The target was the transcription elongation factor GreA/GreB C-terminal domain-containing protein from the Parcubacteria group.

Target sequence: MDNLKKSVVSAVIVEIELMISTAEKERQKAIEESQYHKGAMESCYDTFKEEAQYLMAAQDLRIRDLSGTVSALKVLLSKPIIQKERIEPSALVEIEDADNGTRSTYLILSEGGGISCSIDGRSVFTISVTSPLARVLIGLRSGGDVELNVGTTKKYFTVVSVS

Starting minibinder sequence: MLEKLVKALKNQDYEGFDKLIEQYYMMNPVEAAGRKFLESFAAARLEVRKKGLEDPEIRKKEKKAVIKIIKKYFPDYDKKEKLIKFIEKH

Here is the predicted structure of the unmutated complex.
Amino acid sequence: MDNLKKSVVSAVIVEIELMISTAEKERQKAIEESQYHKGAMESCYDTFKEEAQYLMAAQDLRIRDLSGTVSALKVLLSKPIIQKERIEPSALVEIEDADNGTRSTYLILSEGGGISCSIDGRSVFTISVTSPLARVLIGLRSGGDVELNVGTTKKYFTVVSVS
Amino acid sequence: MLEKLVKALKNQDYEGFDKLIEQYYMMNPVEAAGRKFLESFAAARLEVRKKGLEDPEIRKKEKKAVIKIIKKYFPDYDKKEKLIKFIEKH
């Protein structure tokens, strides 16, 4: 299954590189919008300009974070994948929702949660190591149980596999 | 994911937006989730303003719904008041 993990990491890198490209395009659009103005119309578009400037700044931060994540994942790919028993950063984890039996597969990253890809018909999502979900998963093994508060509800999961 | 968040806001699908934010909140640190939330709102608002489709009644409902989501997922976020001010202004 180390082939699956390398495939997942590779697919995540591709997805992040697309996200960086998209963020760069959105940043450029925000720059162009923030520079558009006409005399009296500038006062009518004050909030428009502020929204564009905020979006531009948000995209700058995203590009930096995602670029760091790509670099770290490329390093991971350059090394042999070693099966680990306990969940730690870089782990590929499958969990099962105790209430409905739904299985979900996650790749734990230092940064960049919520990225999805599909490998061999399987959906995989990334989670950040400091996210609510990853914080309760770190250190567990297959068979471990976890409880997580999400909004006003509690969710219960069992760890199915770790690699 | 940004496209889905923006689409939900543009279509006044605040329940769908809530579910997408919940998912992102579970997978990311609170600071990153807050940034994604504002990015989605700013992008959606920018599109509405560019097309001249501003409707004050829709904007009022949007602000109310969006502030509820901030309070639900970011109660202890130290920049919560800045998020709310940005929403109320824009």
């Amino acid at each position: 299954m180390d082939n699956l993990k390398k495939s997942v990491v590779s697919a995540v890198i591709v997805e992040i590189e697309l996200m960086i490209s998209t963020a760069e395009k959105e940043r450029q659009k925000a720059i162009e919008e923030s520079q558009y103005h006409k005399g009296a119309m500038e006062s009518c578009y004050d909030t428009f300009k502020e929204e564009a400037q905020y979006l531009m700044a948000a995209q700058d931060l995203r590009i930096r974070d995602l670029s760091g994540t790509v670099s770290a994942l490329k390093v991971l790919l350059s090394k042999p994948i070693i099966q680990k028993e306990r969940i730690e950063p870089s782990a590929l984890v499958e969990i099962e929702d105790a209430d409905n039996g739904t299985r979900s597969t996650y790749l734990i990253l230092s940064e960049g949660g919520g990225i999805s890809c599909s490998i061999d018909g399987r959906s995989v999502f990334t989670i950040s190591v400091t996210s609510p979900l990853a914080r309760v998963l770190i250190g567990l093994r297959s068979g471990g149980d976890v409880e997580l508060n999400v909004g006003t509800t509690k969710k219960y999961f069992t760890v199915v596999s770790v690699s | 994911m940004l496209e889905k968040l923006v689409k939900a806001l543009k279509n006044q699908d605040y329940e769908g937006f809530d579910k997408l934010i919940e998912q992102y909140y579970m997978m990311n640190p609170v600071e990153a989730a807050g940034r994604k939330f504002l990015e989605s709102f700013a992008a959606a608002r920018l599109e509405v303003r560019k097309k001249g489709l501003e409707d004050p009644e829709i904007r009022k409902k949007e602000k109310k719904a969006v502030i509820k989501i901030i309070k639900k997922y970011f109660p202890d976020y130290d920049k919560k008041e800045k998020l709310i001010k940005f929403i109320e202004k824009h």

All structures and effects on binding described here were computed, not measured.

## Positions 35, 42 and 89

The first mutant changed the binder's arginine 35 to methionine, alanine 42 to proline and lysine 89 to tyrosine. Arg35 and Lys89 had formed salt bridges with the target's Asp65 and Glu50, while Ala42 grazed its Glu51. Together, the mutations were predicted to weaken the interaction. The mutant could not be placed reliably; lost charge pairs or a helix-breaking proline might have been responsible.

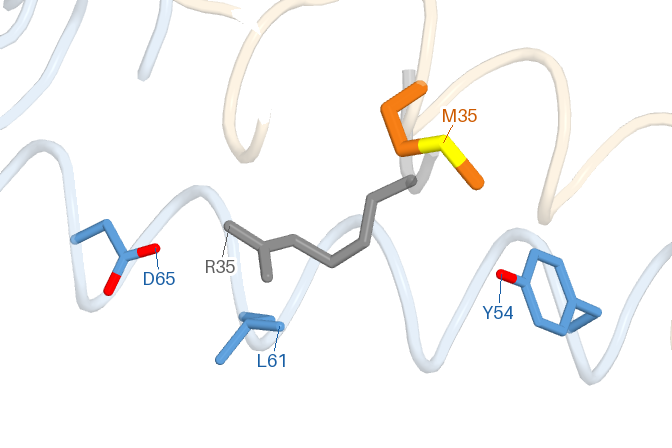
Arginine 35 to methionine, overlaid on the earlier pose near the target's Tyr54, Leu61 and Asp65, with the old side chain gray, the new one orange and target residues blue. Dashes in these pictures mark polar contacts in a single prediction; the text counts only contacts that most of the models share.

## Positions 28, 35 and 49

This mutant changed asparagine 28 to tyrosine, arginine 35 to serine and arginine 49 to lysine. Asn28 had hydrogen-bonded to the target's Gly113 backbone, Arg35 had touched its Leu61 and Asp65, and Arg49 its Thr47, Phe48 and Glu51. Predicted recognition of the target was poorer. No dependable binding geometry emerged, leaving the cause unresolved.

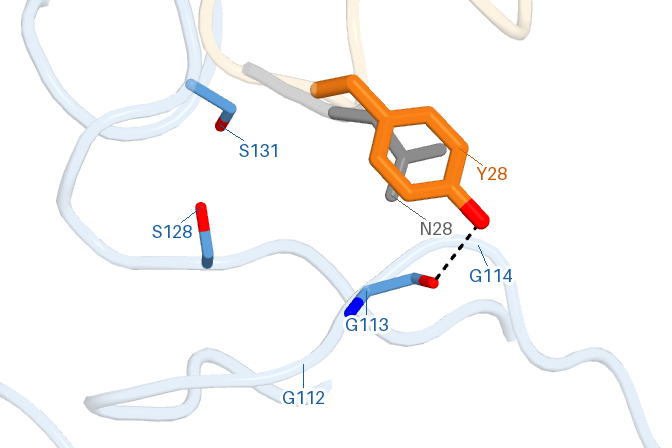
Asparagine 28 to tyrosine, with the target's Gly112, Gly113 and Gly114.

## Positions 26, 29, 34 and 90

Next came methionine 26 to isoleucine, proline 29 to aspartate, glycine 34 to alanine and histidine 90 to glutamine. Met26 had rested against the target's Leu148 and Val150, and His90 had hydrogen-bonded to its Glu50 and Glu51; the other two made little or no contact. The mutations made predicted binding weaker. The placement was uncertain, perhaps because two separate contact patches had been disturbed.

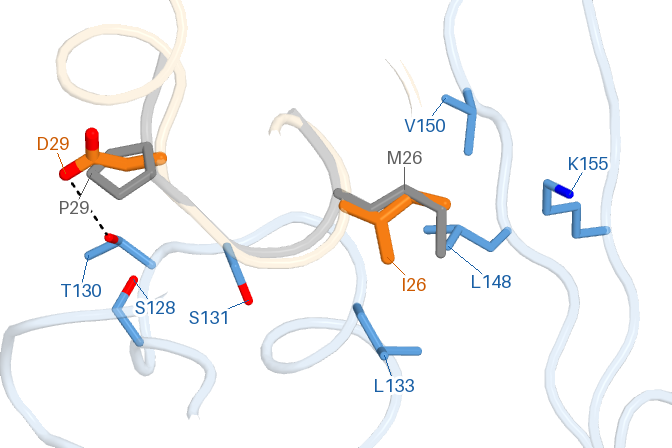
Methionine 26 to isoleucine and proline 29 to aspartate, with the target's Ser128, Leu148 and Val150.

## Position 73

Tyrosine 73 to glutamate replaced a residue in the binder's fourth helix that only brushed the target's Gly151. It appeared to impair modelled binding severely, leaving no trustworthy arrangement of the complex. So light a contact hardly explained this; the ring may have supported the binder's own fold.

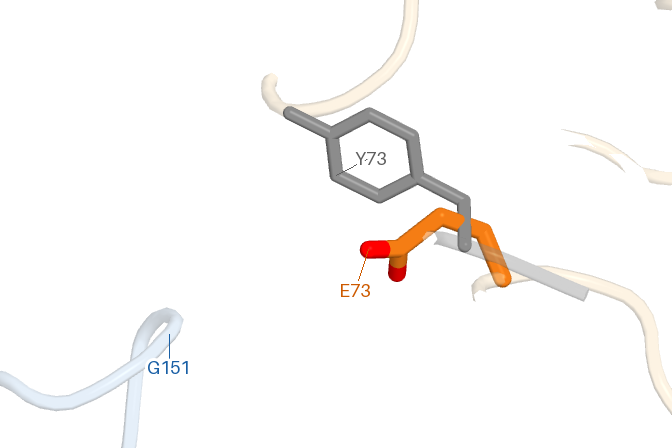
Tyrosine 73 to glutamate, with the target's Gly151.

## Positions 1, 22, 26 and 49

This mutant combined methionine 1 to glutamate, glutamate 22 to glutamine, methionine 26 to glutamate and arginine 49 to alanine. Met1 had grazed the target's Gly114, Glu22 and Met26 had touched its Val150, and Arg49 had paired with its Glu51. The set was predicted to weaken the interaction greatly, and the mutant had no clear placement. Putting a charge against a hydrophobic patch and removing a salt bridge were both plausible causes.

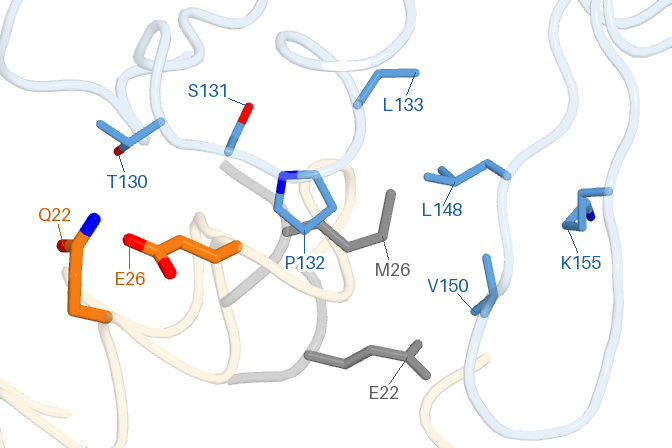
Methionine 26 to glutamate and glutamate 22 to glutamine, with the target's Leu133, Leu148 and Val150.

## Position 42

Alanine 42 to isoleucine enlarged a side chain in the binder's third helix that had scarcely reached the target's Glu51. In this mutant, predicted recognition was far better. Ile42 nestled against the target's Glu51, Tyr54 and Leu55, probably filling hydrophobic space that alanine had left empty. The gain came despite the loss of the salt bridge from the binder's Arg35, and this became the best design so far.

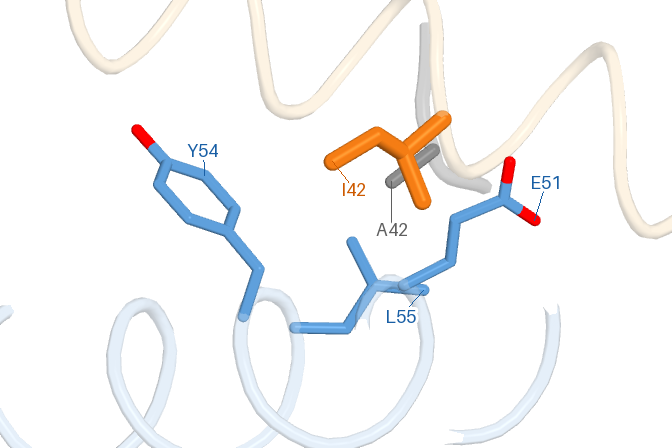
Alanine 42 to isoleucine, with the target's Glu51, Tyr54 and Leu55.

## Position 50

Lysine 50 to glutamate reversed a binder charge that had been paired with the target's Glu33. It made predicted binding essentially no different. Although two negative charges now lay close together, they may have been screened by water. The lysine was kept.

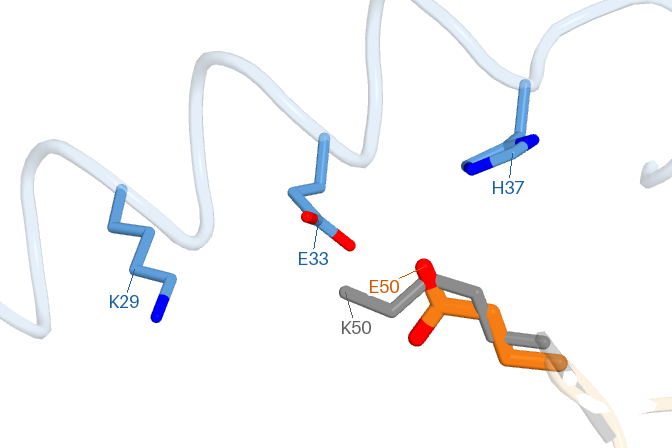
Lysine 50 to glutamate, with the target's Lys29, Glu33 and His37.

## Positions 7, 37, 46 and 77

The mutations here were lysine 7 to glutamate, phenylalanine 37 to leucine, leucine 46 to tyrosine and tyrosine 77 to serine. Only Leu46 had made steady contact, with the target's Phe48 and Glu51. The combination appeared to improve modelled binding. Tyr46 lay against the target's Phe48, and the other three stayed off the interface. Aromatic packing may have helped, though no mutation was tested alone. All four entered the best design so far.

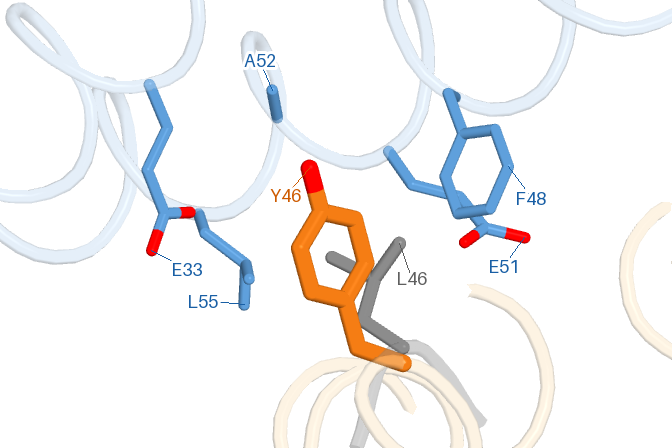
Leucine 46 to tyrosine, with the target's Glu33, Phe48 and Glu51.

## Positions 26, 28, 53 and 54

This mutant carried methionine 26 to isoleucine, asparagine 28 to serine, leucine 53 to glutamate and glutamate 54 to aspartate. Met26 had touched the target's Leu148 and Val150, and Asn28 its Gly113; the other two lay in a loop without steady target contact. The mutations were predicted to weaken the interaction sharply. Ile26 kept the old contacts, while Ser28 lost the hydrogen bond to the target's Gly113. These modest changes did not readily explain so large a drop, and the mutant was set aside.

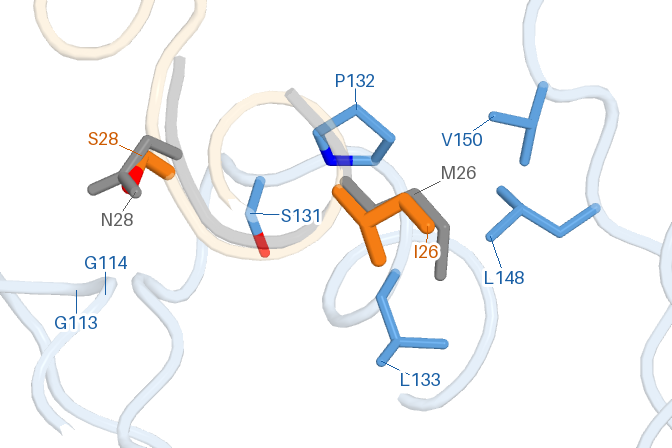
Methionine 26 to isoleucine and asparagine 28 to serine, with the target's Gly113, Leu133, Leu148 and Val150.

## Positions 36, 80 and 83

Lysine 36 to leucine came with lysine 80 to tyrosine and leucine 83 to methionine. Lys36 had sat near the target's likewise positive Arg62, whereas the other two, in the fifth helix, had no steady partner on the target. Predicted recognition was better. Leu36 only skimmed that arginine, and the binder's Glu22 and Met26 gained contact with the target's Lys155. Relief of charge repulsion was a plausible reason, though it was not isolated. This became the best design so far.

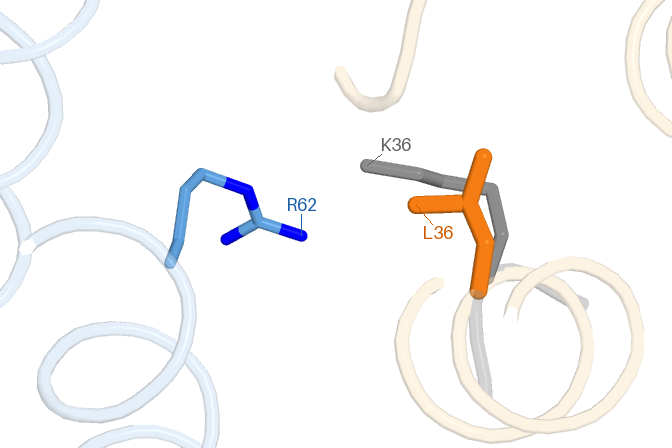
Lysine 36 to leucine, with the target's Arg62.

## Positions 32, 50 and 55

Alanine 32 to lysine, lysine 50 to glutamate and aspartate 55 to asparagine were tried together. Only Lys50 had held a steady contact, its salt bridge to the target's Glu33. The mutations made predicted binding weaker. Glu50 again faced a like charge, and Lys32 brushed the target's Asp65 and Gly112. Since the reversal at 50 had been tolerated earlier, the other mutations or the changed background probably mattered.

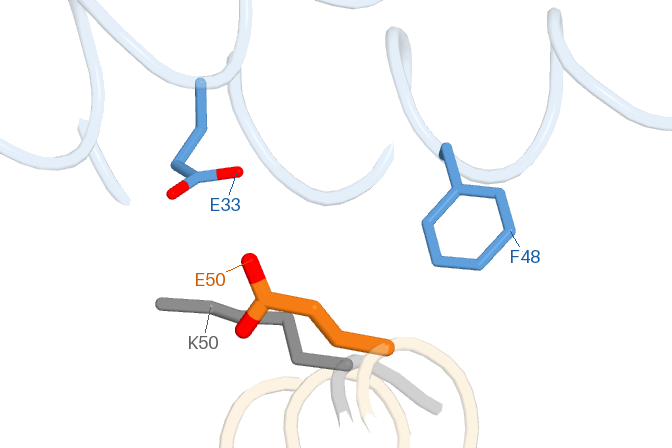
Lysine 50 to glutamate, with the target's Glu33 and Phe48.

## Position 42 again

Isoleucine 42 to proline replaced the binder side chain resting on the target's Glu51 and Leu55. It appeared to impair modelled binding greatly. Pro42 made no lasting contact with the target. Proline probably both gave up the hydrophobic packing and distorted the helix, since it lacks a backbone amide hydrogen. Ile42 stayed.

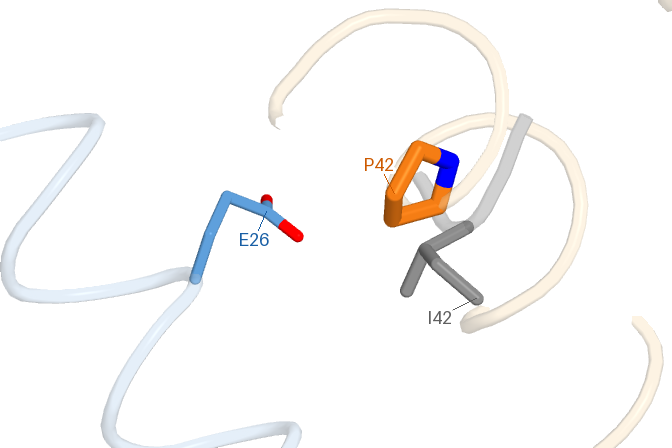
Isoleucine 42 to proline, with the old binder overlaid on the new pose and the target's Glu26 shown.

## Position 28

Asparagine 28 to alanine trimmed the binder loop residue that had hydrogen-bonded to the target's Gly113. It was predicted to leave the interaction largely alone. Ala28 made only glancing contacts, while the binder's Tyr24 and Met27 newly reached the target's Gly114 and Tyr106, respectively, perhaps compensating. Losing this hydrogen bond was therefore unlikely to explain the earlier Ser28 mutant by itself. Asn28 was retained.

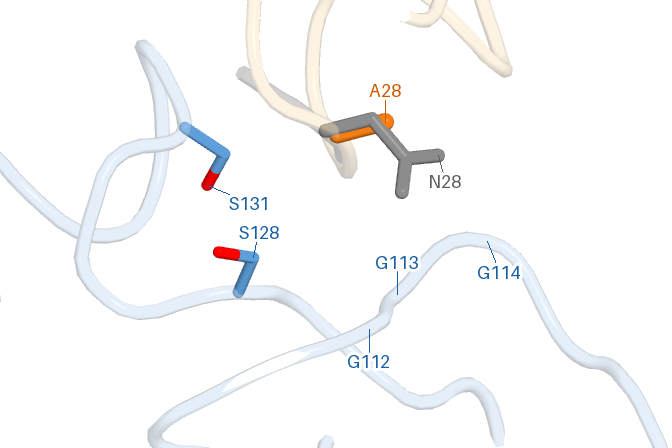
Asparagine 28 to alanine, with the target's Gly113, Ser128 and Ser131.

## Position 72

Lysine 72 to leucine altered a fourth-helix residue lying against the target's Gly151. Predicted recognition was intact. Leu72 made the same contact, suggesting that a nonpolar stretch of side chain sufficed without the charge. The mutation was not carried forward.

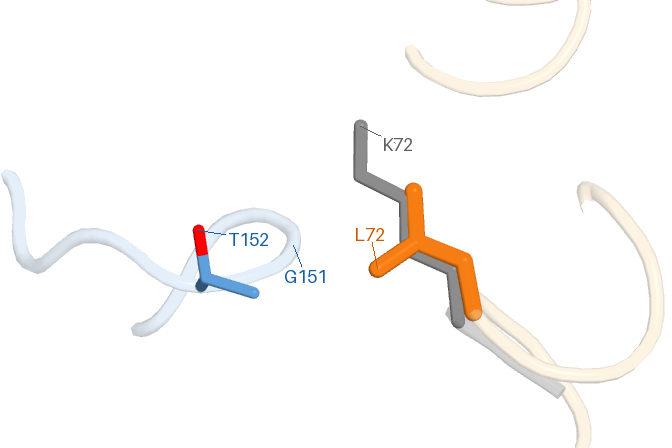
Lysine 72 to leucine, with the target's Gly151 and Thr152.

## Position 25

Tyrosine 25 to asparagine removed a ring that had leaned on the target's Pro132. It made no real difference to predicted binding. Asn25 hardly reached the proline, and the binder's contacts with the target's Lys155 disappeared, so these interactions seemed secondary. Tyr25 remained.

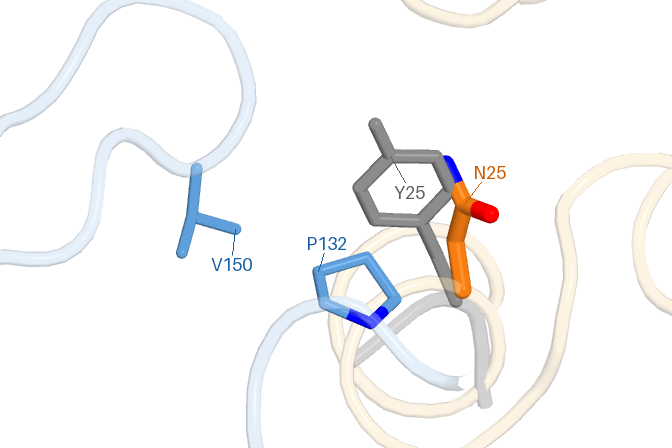
Tyrosine 25 to asparagine, with the target's Pro132 and Val150.

## Position 38

Leucine 38 to glycine removed a third-helix side chain that had pressed against the target's Tyr54. It appeared to impair modelled binding severely. Gly38 made only faint contact, and farther away the binder's Met26 lost its hydrogen bond to the target's Ser131. Glycine probably left a hydrophobic gap and loosened the helix, so Leu38 stayed.

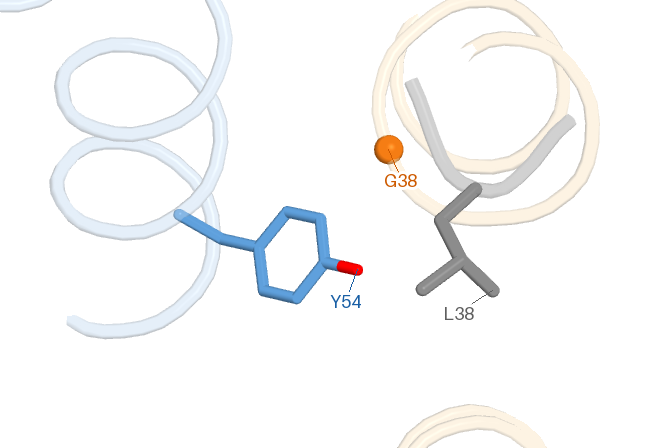
Leucine 38 to glycine, with the old binder overlaid on the new pose and the target's Tyr54 shown.

## Position 22

Glutamate 22 to glutamine neutralized a binder residue that had touched the target's Val150 and paired with its Lys155. It was predicted to leave the interaction about the same. Gln22 kept the valine contact without the salt bridge, which evidently contributed little. Glu22 was kept.

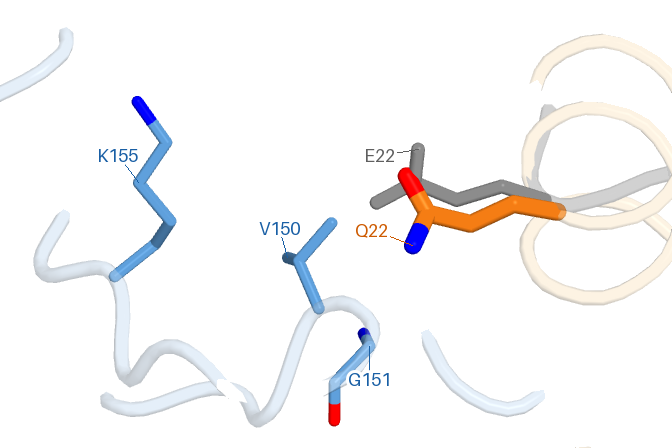
Glutamate 22 to glutamine, with the target's Val150, Gly151 and Lys155.

## Positions 26, 45 and 86

This mutant changed methionine 26 to glutamate, arginine 45 to glutamine and phenylalanine 86 to glycine. Met26 had contacted the target's Leu148, Val150 and Lys155, and Phe86 its Tyr54, while Arg45 had no steady contact. Predicted recognition was far poorer. The model could not settle on a complex, plausibly because hydrophobic packing had been lost at two sites.

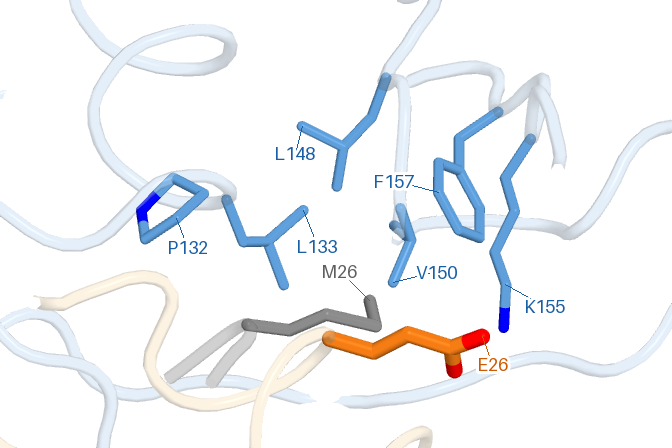
Methionine 26 to glutamate, overlaid on the earlier pose near the target's Leu133, Leu148 and Val150.

## The resulting design

The best design overall carried Glu7, Leu36, Leu37, Ile42, Tyr46, Ser77, Tyr80 and Met83. It was predicted to bind far better than the starting design, with a confidently modelled interface.

Final sequence: MLEKLVEALKNQDYEGFDKLIEQYYMMNPVEAAGRLLLESFIAARYEVRKKGLEDPEIRKKEKKAVIKIIKKYFPDSDKYEKMIKFIEKH

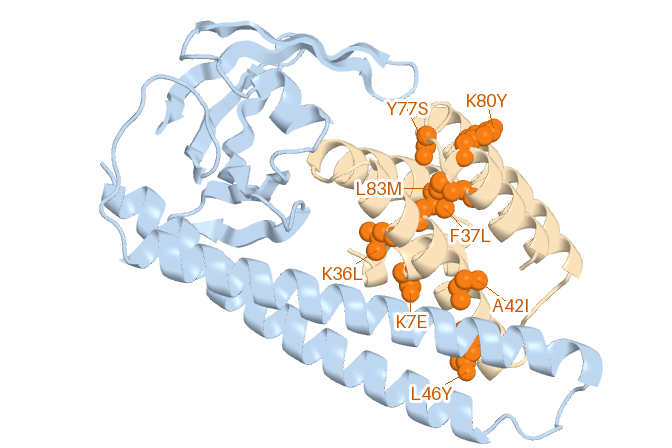
The final complex, with the target pale blue, the binder pale orange and side chains that differ from the start as orange spheres.

The predictions favored hydrophobic coverage of the target's helical face. The clearest evidence came from the binder's Ile42, against the target's Glu51 and Leu55, and Leu38, against its Tyr54. Both positions seemed to need a substantial nonpolar side chain. Tyr46 and Phe86 extended this surface to the target's Phe48 and Tyr54, flanked by salt bridges from the binder's Glu39, Arg49 and Lys89. A neutral residue at 36, beside the target's Arg62, may also have helped.

At the second patch, the binder's Met26 and Met27 hydrogen-bonded through their backbones to the target's Ser128, Ser131 and Leu133, while their side chains covered its Phe125, Ile127, Leu148 and Val150. Every mutant that replaced Met26 fared worse, though always alongside other mutations. Tyr73, which ended up against the target's Val150 and Gly151, also appeared worth keeping. Binder positions 22, 25, 28, 50 and 72 each tolerated a single substitution without gain.

Above all, the predictions favored preserving nonpolar packing at both patches and avoiding glycine at 38, proline at 42 and glutamate at 73, and probably a charge at 26.